Q: What is the target?

A: A bifunctional chorismate mutase/prephenate dehydratase, an enzyme of aromatic amino acid biosynthesis, possibly represented here by just one domain. The site spans a helix and neighboring strands and loops.

Q: The target sequence is: MTDPNNTIAFQGEPGAYSHLACKEAYPDMEPLPCSSFEEAFAVAENRQARLAMIPIENSLGGRVADIHHLLPRSRAYIVAEHFQAVKHCLLAPRGARLDQVKTISSHPQALAQCRNLIQELGVRAIARPDTAGAAREVAEAGDPTAAAIASSLAGETYGLDVLRERIEDRLGNTTRFVVMSATRVEPDPRDGPCMTAIFFQVRSVPAALYKALGGFATNGVNITKLESYLSDENFKVAQFYAEFEGHPAEKPVDHALEELQYFSTRLKVLGVFPASPVRARD

The starting 64-residue minibinder is: SPEPTEEELEAMAEAAREAARKGEKVSWESVKEFSEAMAKVKDPRKMEKAHELFVELFLLALSS

Folding the sequences together gives this model.
């Protein structure tokens, strides 16, 4: 039963952390795996899924650069954010024992995050394109000497035993997602703290970027993310993605955006969404 | 005016990083000076680097 109104798309194989994010943030919705970010955006834009769960940054690994060209061009809006704890498991075929393990496979970032365990066991690390795919390959091979690092969901998905849980070296590994929808939904600013995401291009005048962003400083609007990139087509146009605390209906934000608009050739509000409670725990 | 070198732009950014590491306020005047230097850049790859450095400087000043 694939009701588009009850479907949330993600990029990746079943058992990926994006899949886990869908289940944790929207437990009543049906996750839809997509082969690419372009597909995940497209199914949300075309209402073949109600939502898309899109990773935007990782607390240990930095930004997800591949989606920057997609966000500003999308017909969908950012309607929510979700912080997904990354909790690594050591997965092996059913009946395998920890003392049999000779190789551990996963995404390079996951391997780097689990160095203590890999050194403790004295096993060979094998890089793979992603965590869920590594788990799937281990399950298909059925070799009790081969293990994978992935989520507990990957273990459930592929019928693997969990030899150890929480094997990451450091706590607090988190991937932040934005949730996309073709239906624009903005929170009421009276209901709690909000975040706003924008895309803009500055005018080609002296000190344009300094002037464009000056209103955020003078109005006390806190920018939480600001990234730049140049257009592939001509390198002459600087484009920016920014996230900041606040809602455009609030006067300080309205004033900051008005000033930004004056110095910009293009300004697009990509979404206004409730700030995750996780942000208050800083 | 001569186009600033990448080394000159990096030195300006490093001065602000040093102030931040010492717990000193990163001045808006230094951000403005960087943006004025950046406006003279003509080389696309240098401009790309300049934008990255500016973002860092702006955020340091905003948070200090």
């Amino acid at each position: 039963m694939t009701d588009p109104n009850n479907t949330i798309a993600f990029q990746g194989e079943p058992g990926a952390y994006s899949h886990l994010a869908c289940k944790e943030a929207y437990p009543d919705m049906e996750p839809l795996p997509c082969s690419s970010f372009e597909e995940a955006f497209a199914v949300a834009e075309n209402r073949q899924a109600r939502l898309a769960m899109i990773p935007i940054e990782n607390s240990l690994g930095g930004r997800v650069a591949d989606i920057h060209h997609l966000l500003p061009r999308s017909r969908a809006y950012i309607v929510a954010e979700h912080f997904q704890a990354v909790k690594h498991c050591l997965l092996a075929p059913r009946g395998a024992r920890l003392d049999q393990v000779k190789t551990i496979s996963s995404h390079p970032q996951a391997l780097a995050q689990c160095r203590n365990l890999i050194q403790e066991l004295g096993v060979r690390a094998i890089a793979r394109p992603d965590t869920a795919g590594a788990a799937r390959e281990v399950a298909e091979a059925g070799d009790p000497t081969a293990a994978a690092i992935a989520s507990s969901l990957a273990g459930e998905t592929y019928g693997l035993d969990v030899l150890r849980e929480r094997i990451e070296d450091r706590l607090g590994n988190t991937t932040r997602f934005v949730v996309m929808s073709a239906t624009r939904v903005e929170p009421d600013p009276r209901d709690g703290p909000c975040m706003t995401a924008i895309f803009f291009q500055v005018r080609s005048v002296p000190a344009a970027l300094y002037k464009a962003l000056g209103g955020f400083a003078t109005n006390g609007v806190n920018i939480t993310k600001l990234e730049s990139y140049l257009s592939d087509e001509n390198f002459k146009v600087a484009q920016f993605y920014a996230e900041f605390e606040g809602h455009p209906a609030e006067k300080p934000v309205d004033h900051a955006l008005e000033e930004l608009q004056y110095f910009s050739t293009r300004l697009k509000v990509l979404g206004v969404f409730p700030a995750s409670p996780v942000r208050a725990r800083d | 005016s001569p186009e600033p070198t990448e080394e000159e732009l990096e030195a300006m950014a490093e001065a602000a990083r040093e102030a931040a590491r010492k717990g000193e306020k990163v001045s808006w005047e230094s951000v403005k000076e960087f943006s004025e230097a950046m406006a003279k850049v003509k080389d696309p790859r240098k401009m790309e680097k300049a934008h990255e450095l500016f973002v860092e400087l702006f955020l340091l000043a905003l948070s200090s």

How firm is the evidence?

A: Every structure and outcome here is a prediction, untested by experiment. The starting design has no reliable bound pose. Each variant is compared with the incumbent, the best design so far.

Q: What do F to Y at position 54 and L to I at position 62 do, in the binder's third helix?

A: Together they are predicted to impair binding. Neither design settles into a dependable pose, so contacts cannot explain why.

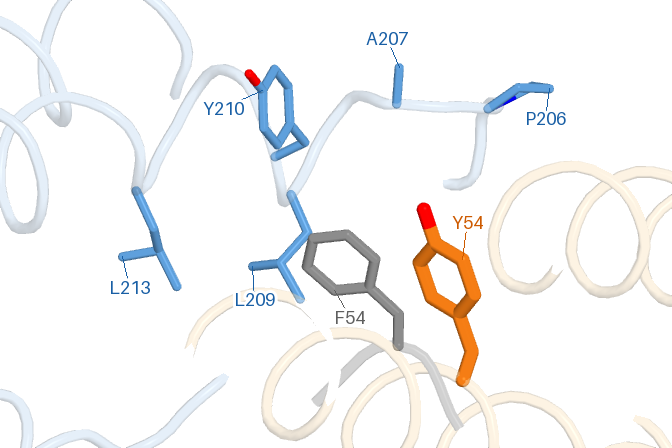
F to Y at position 54 near target P206, L209 and Y210, with the old side chain gray, the new orange and target residues blue. Only one of the repeated predictions is pictured each time, with dashes for its possible hydrogen bonds; the discussion ignores those that don't recur across predictions.

Q: And F to L at position 58, in that helix?

A: Computed binding goes up sharply, making this the incumbent. A credible pose emerges, with binder L58 against target L209, L213 and L226. Leucine probably fits this hydrophobic patch more easily than a bulky ring.

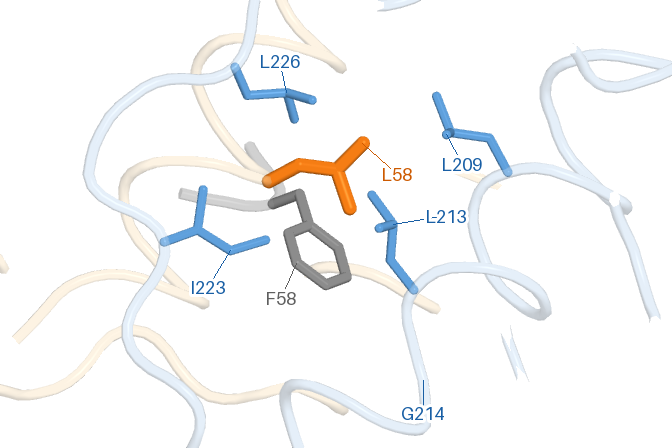
F to L at position 58, with target L209, L213 and L226.

Q: What about M to F at position 38, in the second helix?

A: The calculation favors it, and it is kept. Both side chains touch target P206, but an aromatic face may cover the proline ring better than flexible methionine.

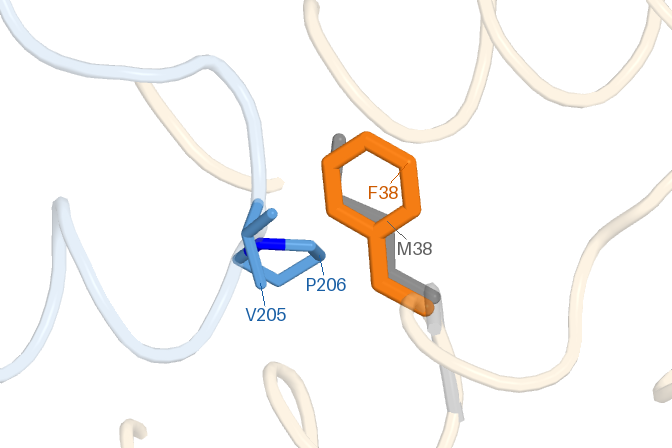
M to F at position 38, with target V205 and P206.

Q: S to T at position 63, in the binder's tail?

A: Predicted affinity is much lower. Serine only grazes target N222 and I223. Threonine rests against I223, while binder L59 loses that contact, so the added methyl may disturb neighboring packing.

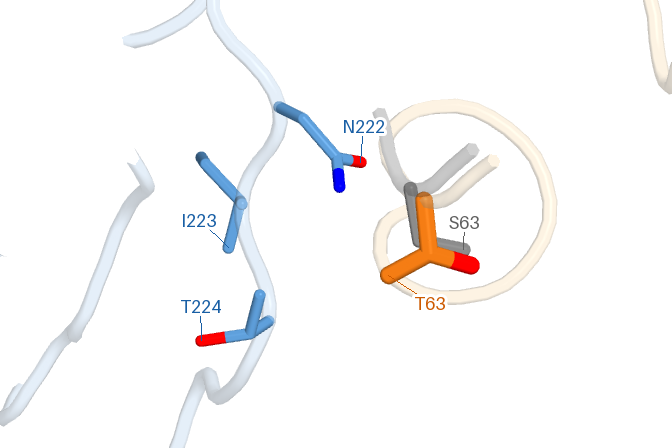
S to T at position 63, with target N222, I223 and T224.

Q: W to I at position 28, in the second helix?

A: This variant is predicted to bind far more weakly. Tryptophan hydrogen-bonds to target Y210 and covers Y210, L213, G214 and A217. Isoleucine offers neither the broad ring nor a side-chain donor, which may explain why no reliable pose remains.

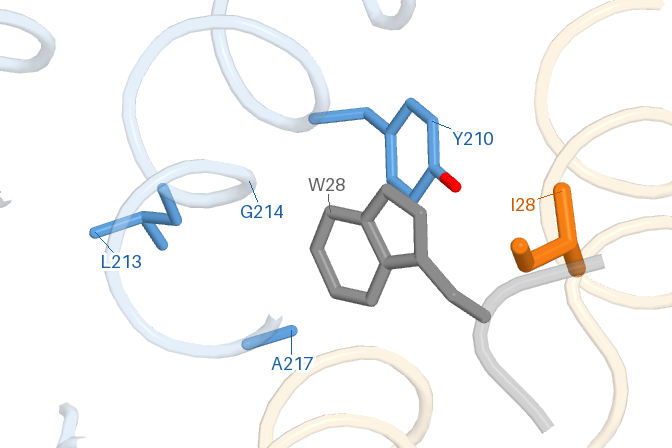
W to I at position 28, with target Y210, L213, G214 and A217.

Q: How about S to A at position 30 with E to K at position 48?

A: The pair is predicted to improve binding, and both carry forward. Position 30, in the second helix, has no lasting target contact either way. Position 48, in the third, meets target F235 before and after. Binder F38 and H51 gain target V205, and target Y210 trades binder V31 for L58. Alanine may stabilize the helix, but neither swap can be credited alone.

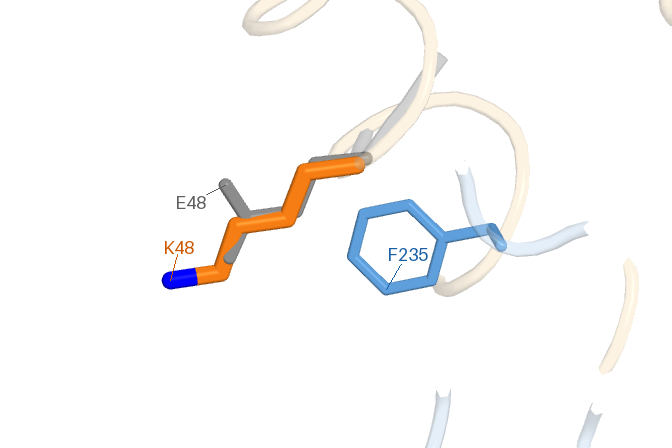
E to K at position 48, with target F235.

Q: L to F at position 62?

A: It is strongly disfavored by the calculation. Both residues contact target L213, F216, A217 and I223, but phenylalanine loses the backbone hydrogen bond with I223. Binder S64 also loses its bond to target N222, and binder L58 leaves Y210. The ring seems to push the binder's end out of place.

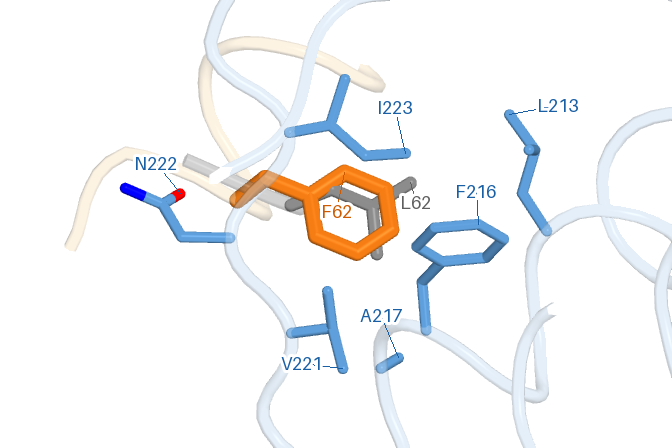
L to F at position 62, with target L213, F216, A217 and I223.

Q: V to L at position 31 and K to R at position 32, both in the second helix?

A: Computed binding goes down steeply. Position 31 loses its faint contact with target Y210, and arginine merely brushes that ring where lysine lay against it. Binder F54 gains Y210, but W28 and L58 both lose target L213, suggesting that the larger residues shift the hydrophobic core of the interface.

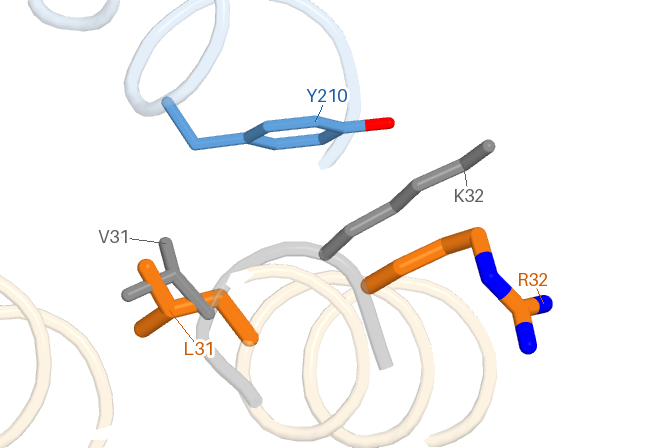
V to L at position 31 and K to R at position 32, with target Y210.

Q: L to Y at position 62 with S to Q at position 63?

A: Predicted affinity is far lower. No trustworthy pose survives. Tyrosine may be too large and polar for leucine's hydrophobic pocket, though glutamine could contribute too.

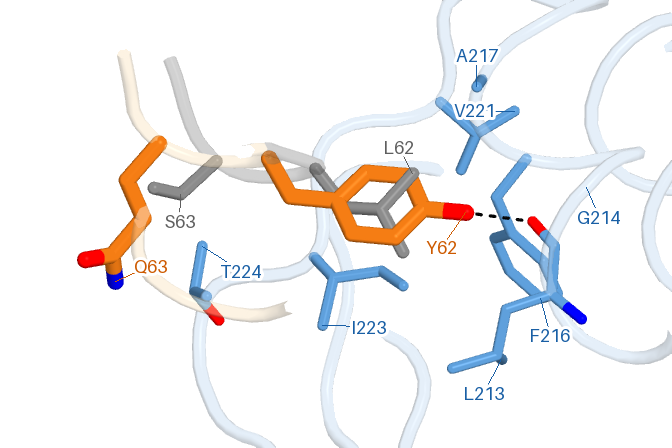
L to Y at position 62 and S to Q at position 63, with target L213, F216 and I223.

Q: L to R at position 59, in the third helix?

A: Computed binding is essentially unchanged, so the incumbent stays. Leucine touches target I223, K225 and L226. Arginine keeps only L226 of these, but hydrogen-bonds to its backbone and forms a salt bridge with target E227, while binder L58 loses Y210. Polar gains plausibly offset lost packing.

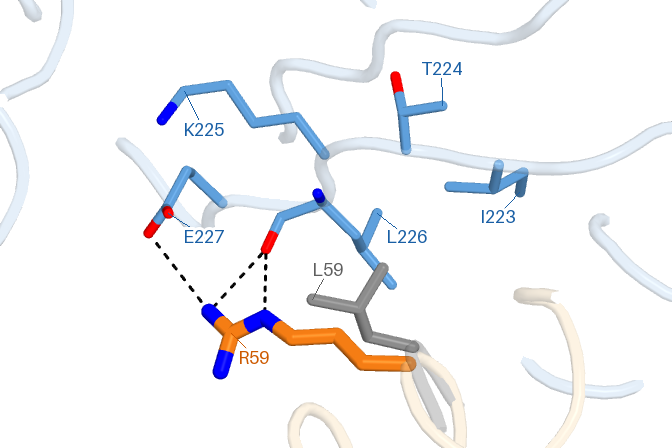
L to R at position 59, with target I223, L226 and E227.

Q: F to Y at position 38 and A to V at position 39?

A: The calculation disfavors them. Tyrosine retains target V205 and P206, and neighboring valine meets P206 more fully than alanine. Binder H51 gains target L230, and F54 replaces L58 on Y210. These contacts offer no clear explanation.

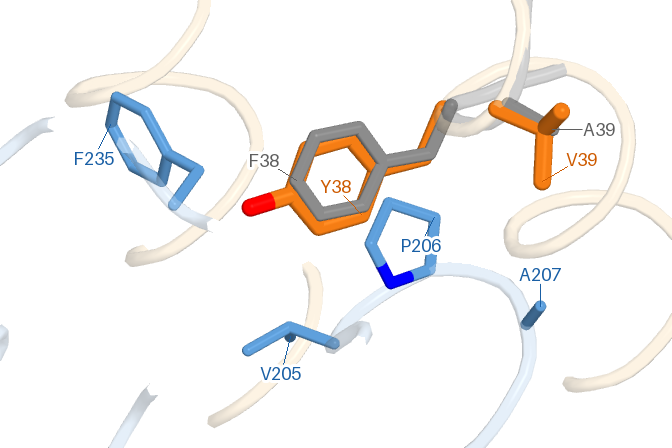
F to Y at position 38 and A to V at position 39, with target V205 and P206.

Q: L to E at position 58 with S to R at the terminal position 64?

A: These swaps are predicted to impair binding severely. Position 58 leaves its hydrophobic patch for target T218 and the like-charged E259. Position 64 loses its backbone hydrogen bond to target N222, and binder F38 loses V205. The cost of burying a charge probably displaces the binder, though the swaps are not separated.

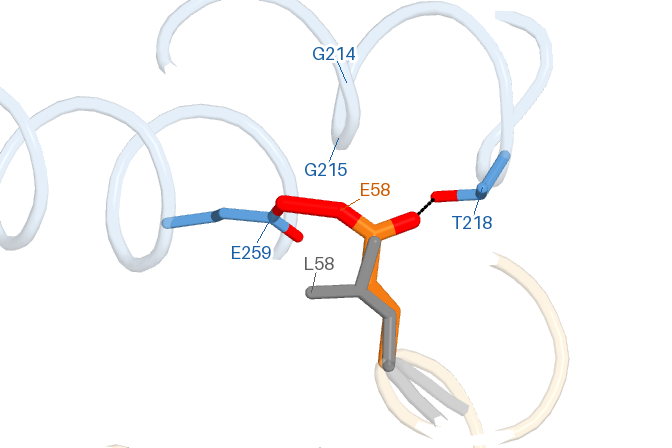
L to E at position 58, with target T218 and E259 and the old binder overlaid on the new pose.

Q: L to H at position 62, together with S to Q at position 63?

A: Computed binding goes down a long way. The pose becomes uncertain, as with tyrosine and glutamine. Histidine's polar ring likely suits the pocket poorly, but the shared glutamine remains a suspect.

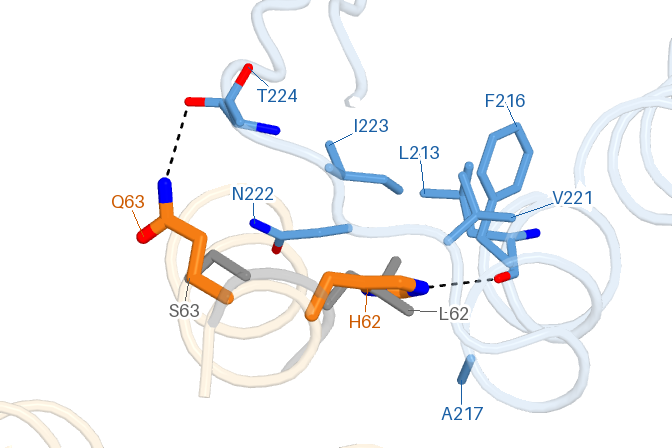
L to H at position 62 and S to Q at position 63, with target L213, F216 and I223.

Q: F to L at position 38 with L to Y at position 62?

A: The combination is predicted to bind much more weakly. Again there is no dependable pose, this time with S63 intact. That adds suspicion to tyrosine, although losing the ring over target P206 may also matter.

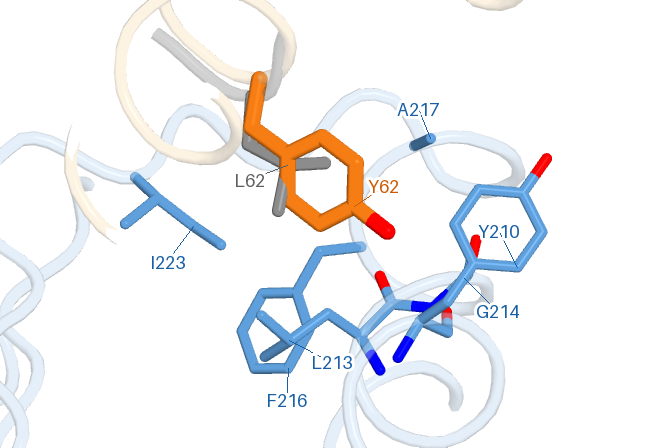
L to Y at position 62, with target L213, F216, A217 and I223.

Q: K to R at position 48?

A: Predicted affinity is about the same, and lysine stays. Either long, positive side chain can lie against target F235. Binder V31 and F54 gain target Y210 as L58 loses it.

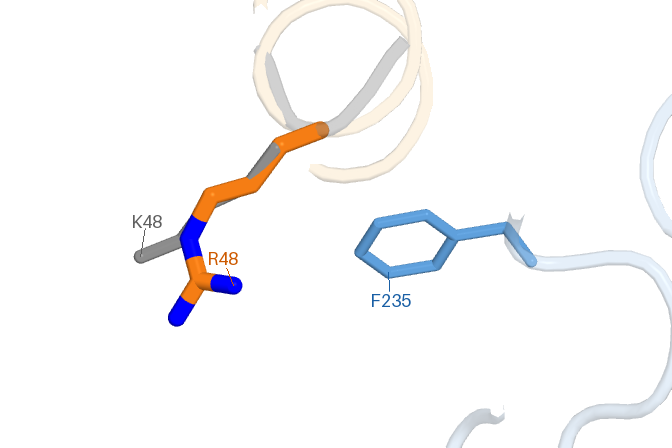
K to R at position 48, with target F235.

Q: And K to R at both positions 32 and 48?

A: Computed binding goes down. Binder R48 still meets target F235, and R32 keeps its contact with Y210 while adding a hydrogen bond. Binder V31 gains Y210 and L58 loses it. Since R48 alone is neutral, R32 is the likely cause, for reasons the contacts leave unclear.

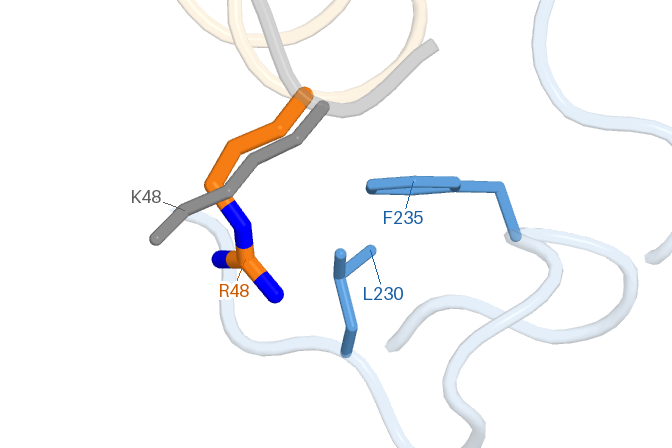
K to R at position 48, with target L230 and F235.

Q: S to E at position 35, in the second helix, with H to F at position 51, in the third?

A: This variant is predicted to bind more tightly and becomes the incumbent. Serine hydrogen-bonds to target P206's backbone and touches Y210. Glutamate bonds to A207's backbone instead and lies along P206, A207 and Y210. Phenylalanine gives up histidine's hydrogen bond to target S228, keeps contact with V205, S228, F235 and F240, and adds A238.

Binder W28 gains a hydrogen bond to Y210, V31 replaces L58 on that ring, and F54 reaches P206. Glutamate may cap the start of the target helix while phenylalanine suits a largely nonpolar pocket, but their contributions are not isolated.

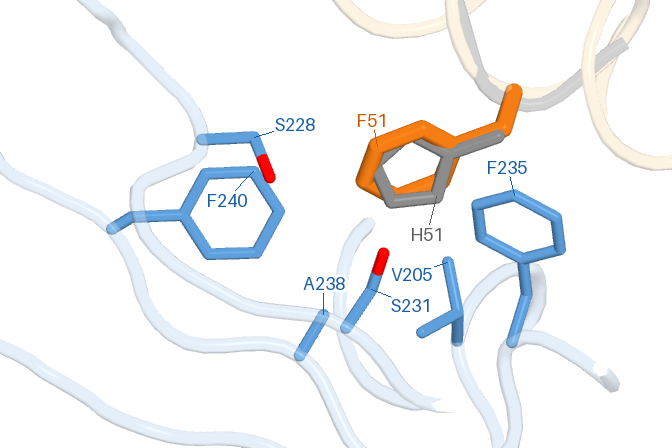
H to F at position 51, with target V205, S228, F235, A238 and F240.

Q: Which design is best overall?

A: This last one, which carries A30, E35, F38, K48, F51 and L58. It has a confidently modelled interface and far higher predicted affinity than the start.

Its sequence is: SPEPTEEELEAMAEAAREAARKGEKVSWEAVKEFEEAFAKVKDPRKMKKAFELFVELLLLALSS

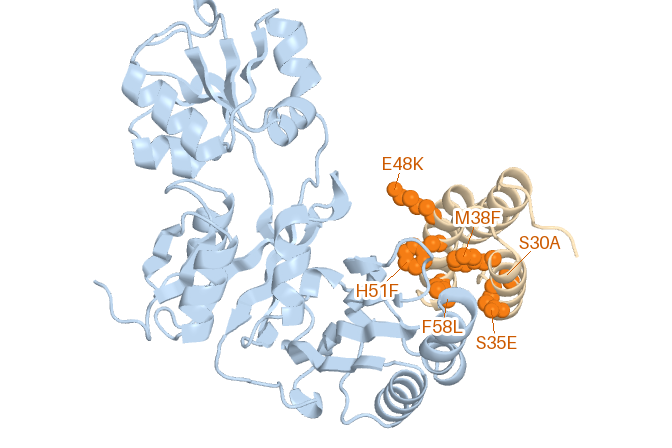
The final complex, with the target pale blue, the binder pale orange and side chains differing from the start as orange spheres.

Q: What does this target want from a binder?

A: The predictions favor a hydrophobic face with closely fitted side chains. Leucines at binder positions 58 and 62 fill the patches around target L213, with the backbone at 62 and 64 bonding to target I223 and N222. Tryptophan at 28 spans the target helix by Y210, and phenylalanine at 38 covers V205 and P206. Phenylalanine at 51 and glutamate at 35 are favored as a pair. Position 48 accepts lysine or arginine, and 59 leucine or arginine.

The calculations argue against rings at 62, phenylalanine at 58, isoleucine at 28, threonine at 63 and probably arginine at 32. Negative charge at 58 also looks risky, though it appears only alongside another swap.